The target was the CBM6 domain of endo-1,4-beta-xylanase A from Thermoclostridium stercorarium.

Target sequence: SIIEAEEYNSTNSSTLQVIGTPNNGRGIGYIENGNTVTYSNIDFGSGATGFSATVATEVNTSIQIRSDSPTGTLLGTLYVSSTGSWNTYQTVSTNISKITGVHDIVLVFSGPVNVDNFIFS

Starting antibody Fv, numbered sequentially along each chain: VH: QVQLVQSGAEVKKPGSSVKVSCKASGGSFSKHPVNWVRQAPGQGLEWMGGIFPFFGIINYAQKFQGRVTITADKSTSTAYMELSSLRSEDTAVYYCARSEKLEKGLLWELDVWGQGTTVTVSS VL: QSVLTQPPSASGTPGQRVTISCSGSSSNIGFAFINWYQQLPGTAPKLLIYDNNKRPSGVPDRFSGSKSGTSASLAISGLQSEDEADYYCAAAFPNELRVVFGGGIKLTVL

Backbone model:
């Protein structure tokens, strides 16, 4: 199911803000290199092997997907090419190592990107 | 507890410029957007623009675009607002304001305000 | 250009409940983080409500906020004479680094 980016449990960022996104949504922005954002108690059910995020950015950047802590198992890396503007959202996907059961998920950012939502599949 | 301390009152002639300062003390500066809001006598609050010093991102209200310049000096924890080509209708109290981050991810609820700077524009 | 509309004035008597409105559109109220400010004569505005309906520490619980569709409301229960002030709604748009104030409403306590 879709996870709303603004519904995070914790972050190390002192600049991150909840922002508006298209279709009266909310997401996160004002992210800098090294910021981490944690989503707790995600139930992967029968298992997930994919990750997709709906993002906007004017730079090429990446998002690491890690389990349970900011230095936990690296499940995969989402590489994001510029979408042309901070308000032009595209869905970008990657494969991840299979994960089952209940885990915290930490997104680790290498640069600025606005995130509306994401989903494991 | 952060305090925003503004520069003193100014009397200006039409056509000139005014630069108001806003110093943050007792807290961090660069990671808090600073907003400028004015209020003409007997009138409502009017947002002029803001700056996020850490990112260097600035936005101005359309009404003031081209006349207002907002800057920040991280080394002195001070924001500035300069309004040029002054007119009599620019007579107002000018405030700076910012958030103390009452809740995670919320930086735009303006819970700390400067004392205000009265600018009078008269010929 | 976004516009938030408030009636210019309202009144009530001590002990009554008054509701102060703020009207806009889906593009300014629907998206936005709605804050409310109280301004007593000769003073800087004071934050009363943030994020639509939350109160900062020190604001009495007789002040409450709500947002529905293209409207926001501030309700004051148990009206007191010291509540006589100007009240402003404001919409914040963090992704645009932008704030819009309503025109303000003067509340008179009779």
């Amino acid at each position: 199911s879709i996870i709303e980016a603004e519904e995070y449990n914790s972050t190390n960022s002192s600049t991150l803000q909840v922002i508006g996104t298209p279709n009266n949504g909310r997401g996160i922005g004002y992210i800098e290199n090294g910021n981490t954002v944690t989503y707790s108690n995600i139930d992967f059910g029968s298992g997930a092997t994919g990750f997709s995020a709906t993002v906007a950015t004017e730079v090429n950047t990446s998002i690491q997907i890690r389990s349970d802590s900011p230095t936990g198992t690296l499940l995969g890396t989402l590489y994001v090419s510029s979408t042309g503007s901070w308000n032009t959202y595209q869905t970008v996907s990657t494969n991840i190592s299979k994960i089952t059961g209940v885990h915290d998920i930490v997104l680790v950012f290498s640069g600025p990107v606005n995130v509306d939502n994401f989903i494991f599949s | 507890q952060v305090q925003l301390v503004q520069s003193g009152a100014e009397v200006k002639k039409p056509g000139s410029s005014v630069k108001v300062s806003c110093k943050a003390s007792g807290g961090s500066f660069s990671k808090h957007p600073v907003n400028w809001v004015r209020q003409a006598p007997g009138q409502g609050l009017e947002w002029m623009g803001g700056i996020f010093p850490f990112f260097g991102i600035i936005n101005y209200a359309q009404k003031f675009q081209g006349r207002v310049t907002i800057t920040a000096d991280k080394s002195t924890s001070t924001a500035y607002m300069e309004l040029s080509s002054l007119r009599s209708e620019d007579t107002a109290v000018y405030y700076c304001a910012r958030s103390e981050k009452l809740e995670k991810g919320l930086l735009w609820e303006l819970d700390v305000w400067g004392q205000g700077t009265t600018v009078t524009v008269s010929s | 250009q976004s516009v938030l509309t408030q009636p210019p004035s309202a009144s009530g008597t001590p002990g009554q409940r008054v509701t102060i409105s703020c009207s806009g559109s889906s593009s300014n109220i629907g998206f936005a983080f709605i804050n409310w400010y109280q301004q007593l004569p000769g003073t800087a505005p004071k934050l009363l409500i943030y994020d639509n309906n939350k109160r900062p520490s020190g604001v009495p619980d007789r002040f409450s906020g709500s947002k529905s569709g293209t409207s926001a409301s501030l309700a004051i229960s148990g009206l007191q004479s010291e509540d006589e002030a100007d009240y402003y709604c404001a919409a914040a748009f963090p992704n645009e680094l932008r704030v819009v104030f309503g025109g303000g409403i003067k509340l008179t306590v009779l």

All structures and binding changes described here were computed predictions, not measurements.

## Round 1: VH K104R

With VH K104R, the binder was predicted to bind the target about equally well. In CDR-H3, the lysine had rested against target Y8 and hydrogen-bonded to the backbone of Y8 and N9. Arginine bonded to the backbone of target E6 and Y8, apparently an even exchange between two long, basic donors. The starting design remained the current lead.

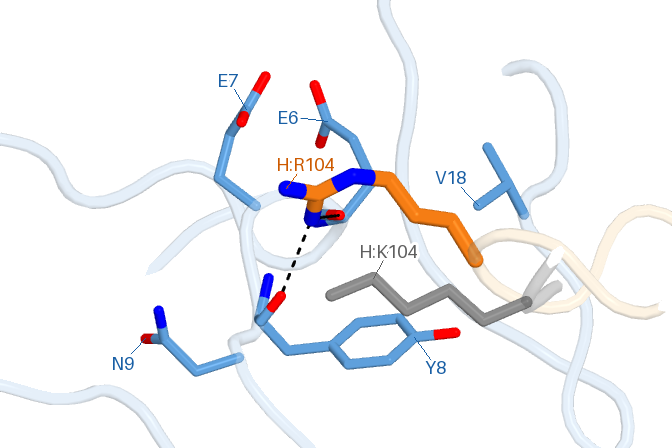
VH K104R near target E6, Y8 and N9, with the old side chain gray, the new one orange and target residues blue. Dashes in these pictures mark polar contacts in a single prediction; the text counts only contacts that most of the models share.

## Round 2: VL N95S

For the VL N95S variant, predicted binding stayed essentially unchanged. The CDR-L3 asparagine had touched target I19 and hydrogen-bonded to the G20 backbone. Serine kept the I19 contact but bonded to target N87, while VH K31 lost its salt bridge to target E32. Gains and losses seemed to cancel, and the edit was dropped.

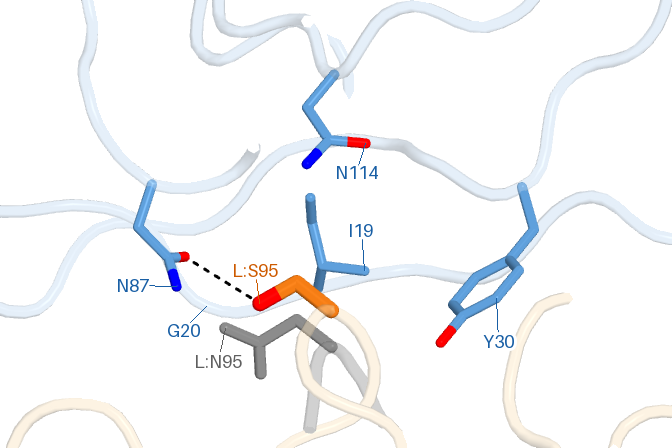
VL N95S with target I19, G20 and N87.

## Round 3: VL N95Q

Following VL N95Q, the target was expected to be bound better than by the current lead. Glutamine preserved the contact with target I19 and the bond to the G20 backbone, and added packing against G20. Its extra methylene probably let the same amide sit more snugly along this strand. The variant became the current lead.

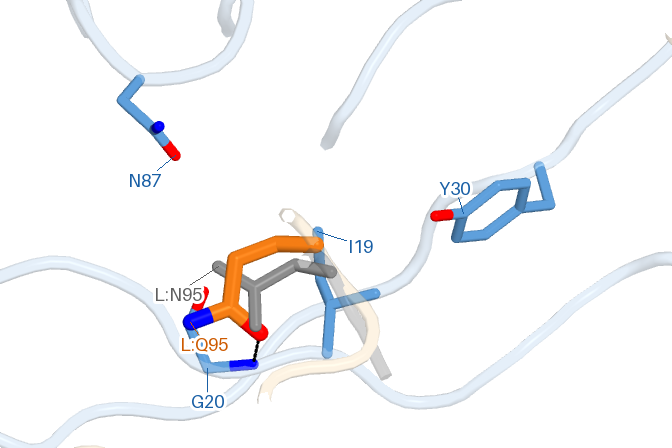
VL N95Q beside target I19 and G20.

## Round 4: VH L106K

Carrying VH L106K, the design was predicted to be a far weaker binder than the current lead. The CDR-H3 leucine had only grazed target V18, yet the lysine variant could not be placed reliably on the target. A charge may have been unwelcome beside the valine, but so slight a contact did not explain the loss. Leucine stayed.

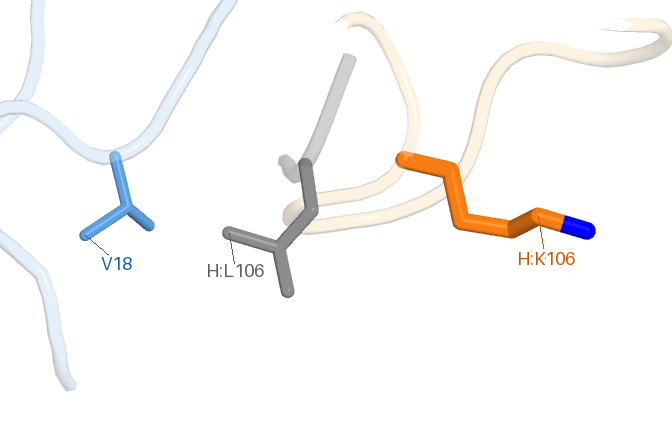
VH L106K with target V18.

## Round 5: VL F33Q

In the VL F33Q variant, the modelled hold on the target was weaker. The CDR-L1 phenylalanine had lain against target V18, I19 and R26. Glutamine gave up that packing for a hydrogen bond to the V18 backbone, which apparently could not replace a broad ring on a largely nonpolar patch. The edit was discarded.

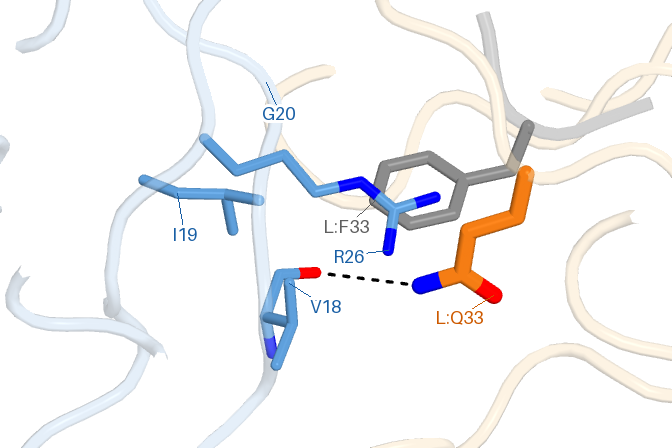
VL F33Q with target V18, I19 and R26.

## Round 6: VH I57L

With VH I57L, the binder was expected to bind about as well as before. Both isomers merely brushed target Y30 from CDR-H2, so moving the side-chain branch probably mattered little. The current lead was retained.

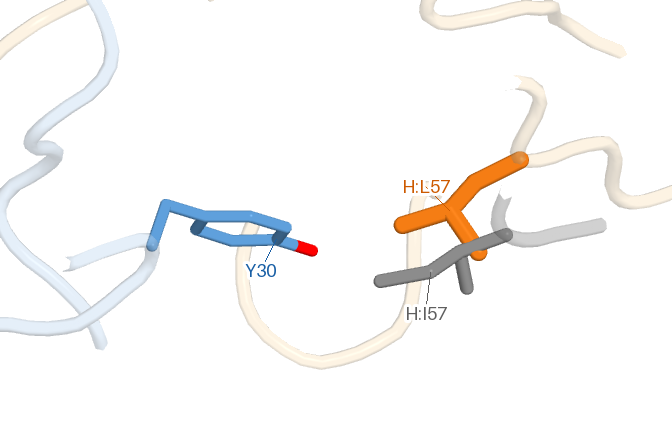
VH I57L near target Y30.

## Round 7: VL F31Q

For the VL F31Q variant, computed binding remained much the same. In the current lead, this CDR-L1 ring lay against target T21 and P22. Glutamine kept the T21 contact and bonded to its backbone but left P22. The polar bond seemed only to repay the lost packing, and the edit was not kept.

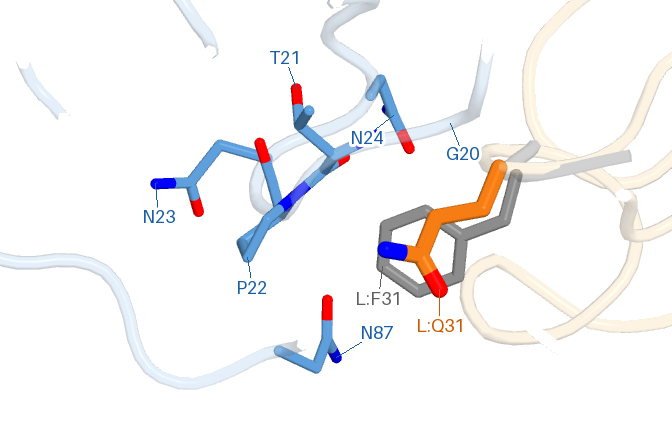
VL F31Q beside target T21 and P22.

## Round 8: VH I58T

Following VH I58T, the target was predicted to be bound about as well as by the current lead. Neither residue at this CDR-H2 position made lasting contact with the target, which probably explained the indifference to polarity. Isoleucine was retained.

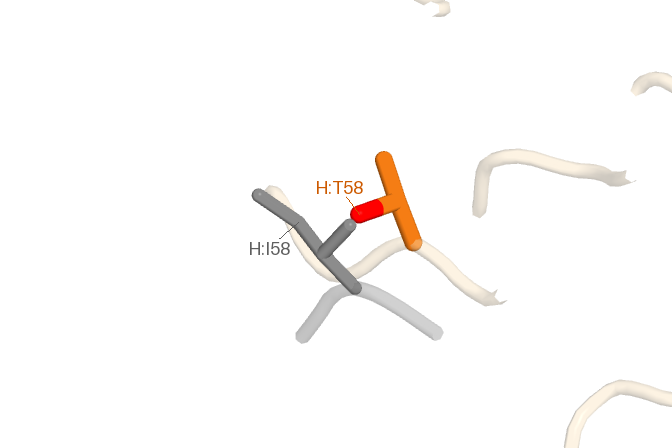
VH I58T, with no target residue close enough to draw.

## Round 9: VL E96L

Carrying VL E96L, the design was modelled as much the same binder as the current lead. The CDR-L3 glutamate had skimmed target Y30, and leucine touched target N87 just as lightly. Neither charge nor nonpolar bulk appeared to count at this margin, and the edit was set aside.

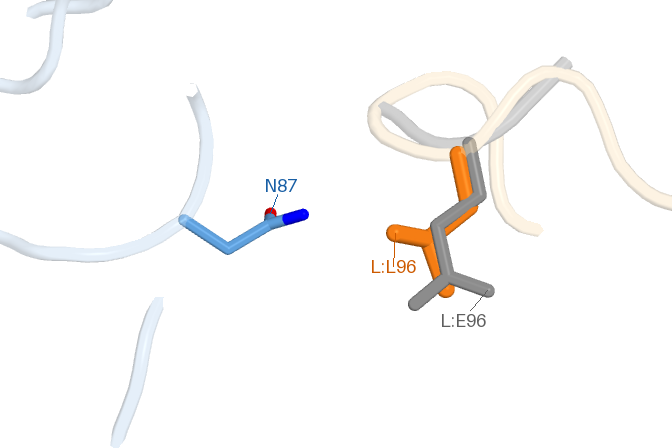
VL E96L near target N87.

## Round 10: VH K104V

In the VH K104V variant, the predicted hold on the target was about unchanged. Valine replaced the lysine's packing and hydrogen bond at target Y8 with packing against target L16. Hydrogen bonds from VH G105 to target V18 and from VH W108 to target Q17 also disappeared. The new nonpolar contact may have compensated, but lysine was kept.

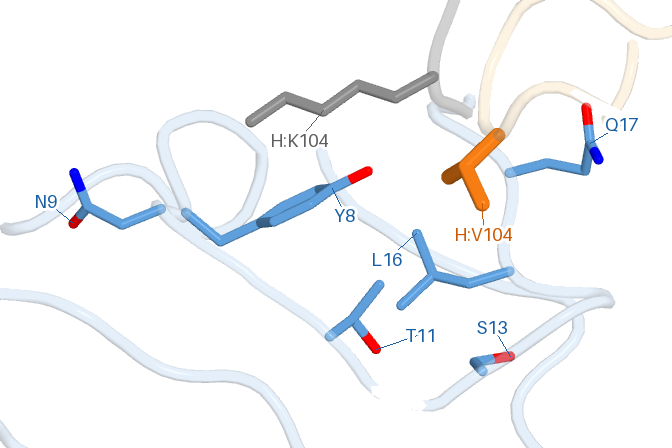
VH K104V with target Y8, L16 and Q17.

## Round 11: VL Q95W

With VL Q95W, the binder was predicted to bind far worse. Glutamine had fitted against target I19 and G20 and bonded to the backbone, whereas tryptophan yielded no dependable model of the complex. The rigid indole was plausibly too bulky for a site that had accepted smaller, neutral polar residues. The edit was rejected.

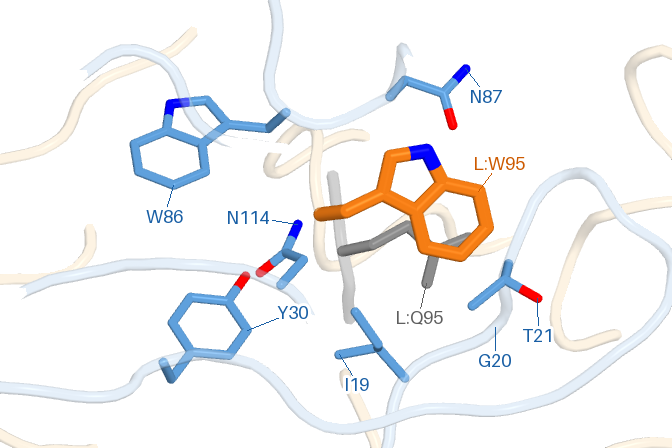
VL Q95W with target I19, G20, W86 and N87.

## Round 12: VL L97W

For the VL L97W variant, predicted binding deteriorated sharply. The CDR-L3 leucine had made only glancing contact with target Y30, and with tryptophan the binding arrangement became uncertain. The contacts offered no clear cause, although a light touch need not mean room for a large ring. Leucine remained.

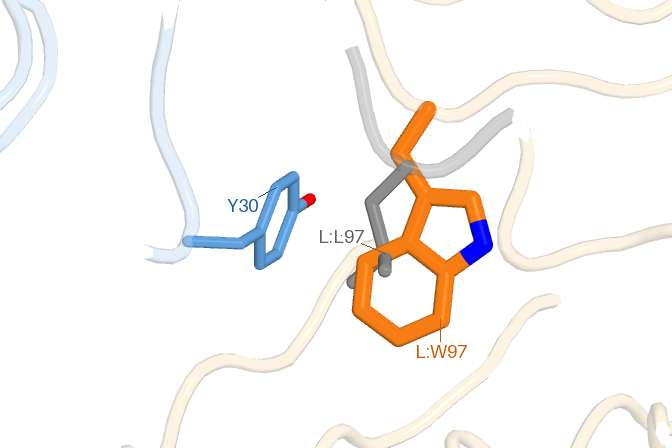
VL L97W near target Y30, with the old binder laid onto the new pose.

## Round 13: VH K31Y

Following VH K31Y, the target was expected to be bound better than by the current lead. The CDR-H1 lysine had contacted target S14 and T15 and hydrogen-bonded to S14. Tyrosine kept both contacts without the bond, suggesting that a flat ring covered this loop better than a flexible, charged chain. The edit joined VL N95Q in the current lead.

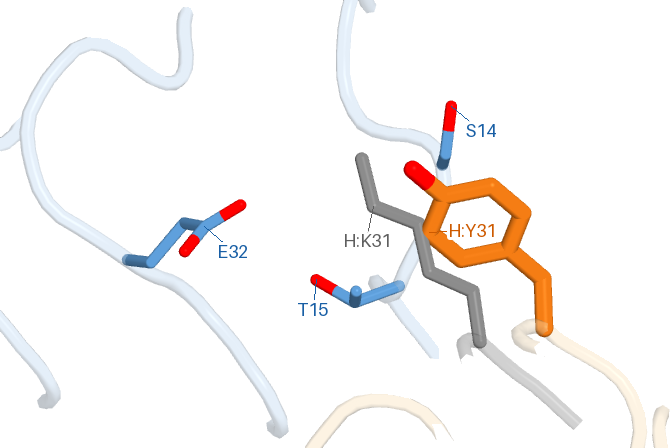
VH K31Y with target S14, T15 and E32.

## Round 14: VH L106K

Carrying VH L106K, now alongside VH Y31, the design was again predicted to be a weaker binder. Leucine's faint contact with target V18 gave way to an equally faint one with Q17. VH G105 lost its backbone bond to target V18, and VL Q95 its packing against target I19. Lysine probably acted indirectly by unsettling CDR-H3, and it was not adopted.

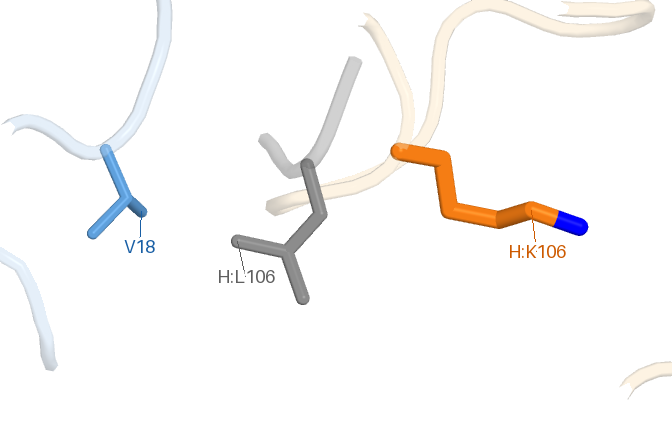
VH L106K beside target V18.

## Round 15: VH F52M

In the VH F52M variant, the computed hold on the target was weaker. The CDR-H2 phenylalanine had spanned target T15 and Y30, but methionine reached only T15. VH Y31 also lost contact with target T15, and VL Q95 its bond to target G20. The ring seemed to help seat the wider interface, and it was retained.

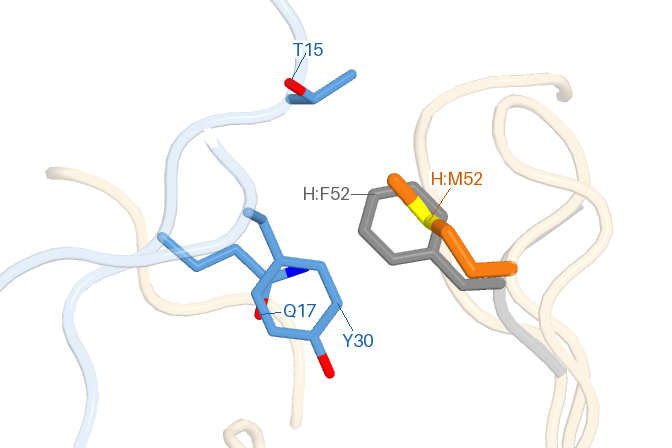
VH F52M with target T15, Q17 and Y30.

## Round 16: VL Q95K

With VL Q95K, the binder was expected to bind far worse. No trustworthy placement emerged to compare with glutamine's fit against target I19 and G20. Lysine can also donate hydrogen bonds, so its charge or greater length was the likelier difficulty. Glutamine stayed.

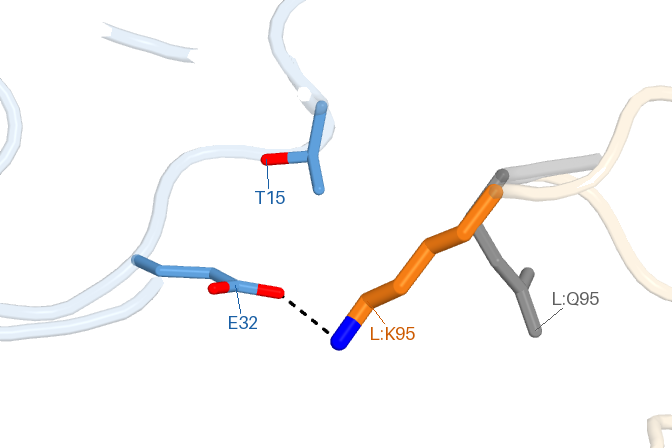
VL Q95K with target T15 and E32, the old binder laid onto the new pose.

## Round 17: VL F31N

For the VL F31N variant, predicted binding improved. Phenylalanine had rested on target T21 and P22, whereas asparagine settled against G20 and N24 and hydrogen-bonded to the T21 backbone. Glutamine had made such a bond without benefit, so the shorter amide's fit probably mattered, although the two were tried in different leads. The edit was kept.

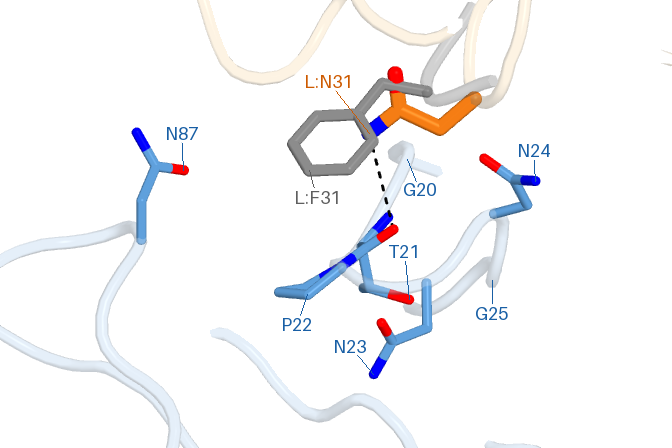
VL F31N with target G20, T21, P22 and N24.

## What the target favored

The best design, VH K31Y + VL F31N + VL N95Q, was predicted to bind far better than the start, with a confidently modelled interface.

Final sequence: VH: QVQLVQSGAEVKKPGSSVKVSCKASGGSFSYHPVNWVRQAPGQGLEWMGGIFPFFGIINYAQKFQGRVTITADKSTSTAYMELSSLRSEDTAVYYCARSEKLEKGLLWELDVWGQGTTVTVSS VL: QSVLTQPPSASGTPGQRVTISCSGSSSNIGNAFINWYQQLPGTAPKLLIYDNNKRPSGVPDRFSGSKSGTSASLAISGLQSEDEADYYCAAAFPQELRVVFGGGIKLTVL

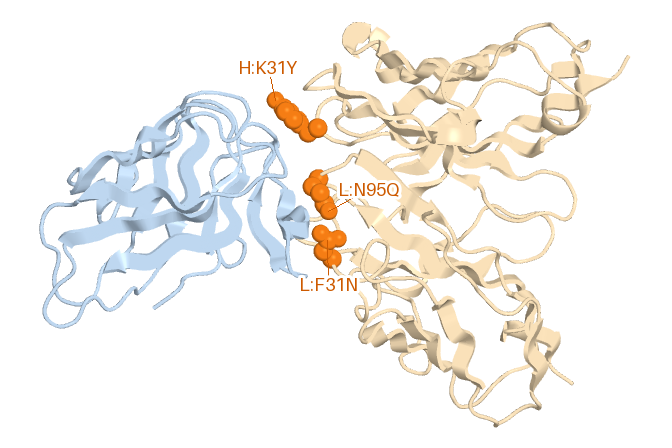
The whole final complex, with the target pale blue, the binder pale orange and the side chains changed from the start as orange spheres.

The predictions favored aromatic rings for broad packing: VH Y31 over target S14 and T15, VH F52 across target T15 and Y30, and VL F33 on target V18, I19 and R26. Along the target backbone at G20 and T21, they favored neutral amides of suitable length, glutamine at VL 95 and asparagine at VL 31.

Other contacts were never edited, so their preferences remained untested. VH F54 and F55 extended the aromatic cluster around target T15, VH L107 and W108 met target Q17, and VL D51 formed a salt bridge with target R26. VH K101, VH G105 and VL P94 hydrogen-bonded to target S14, V18 and Y30, respectively.

VH 57, VH 58, VH 104 and VL 96 tolerated the replacements tried, without predicted gain. The predictions argued against giving up the rings at VH 52 or VL 33, against tryptophan at VL 95 or VL 97, and against lysine at VL 95 or VH 106, even where the original residue had scarcely reached the target.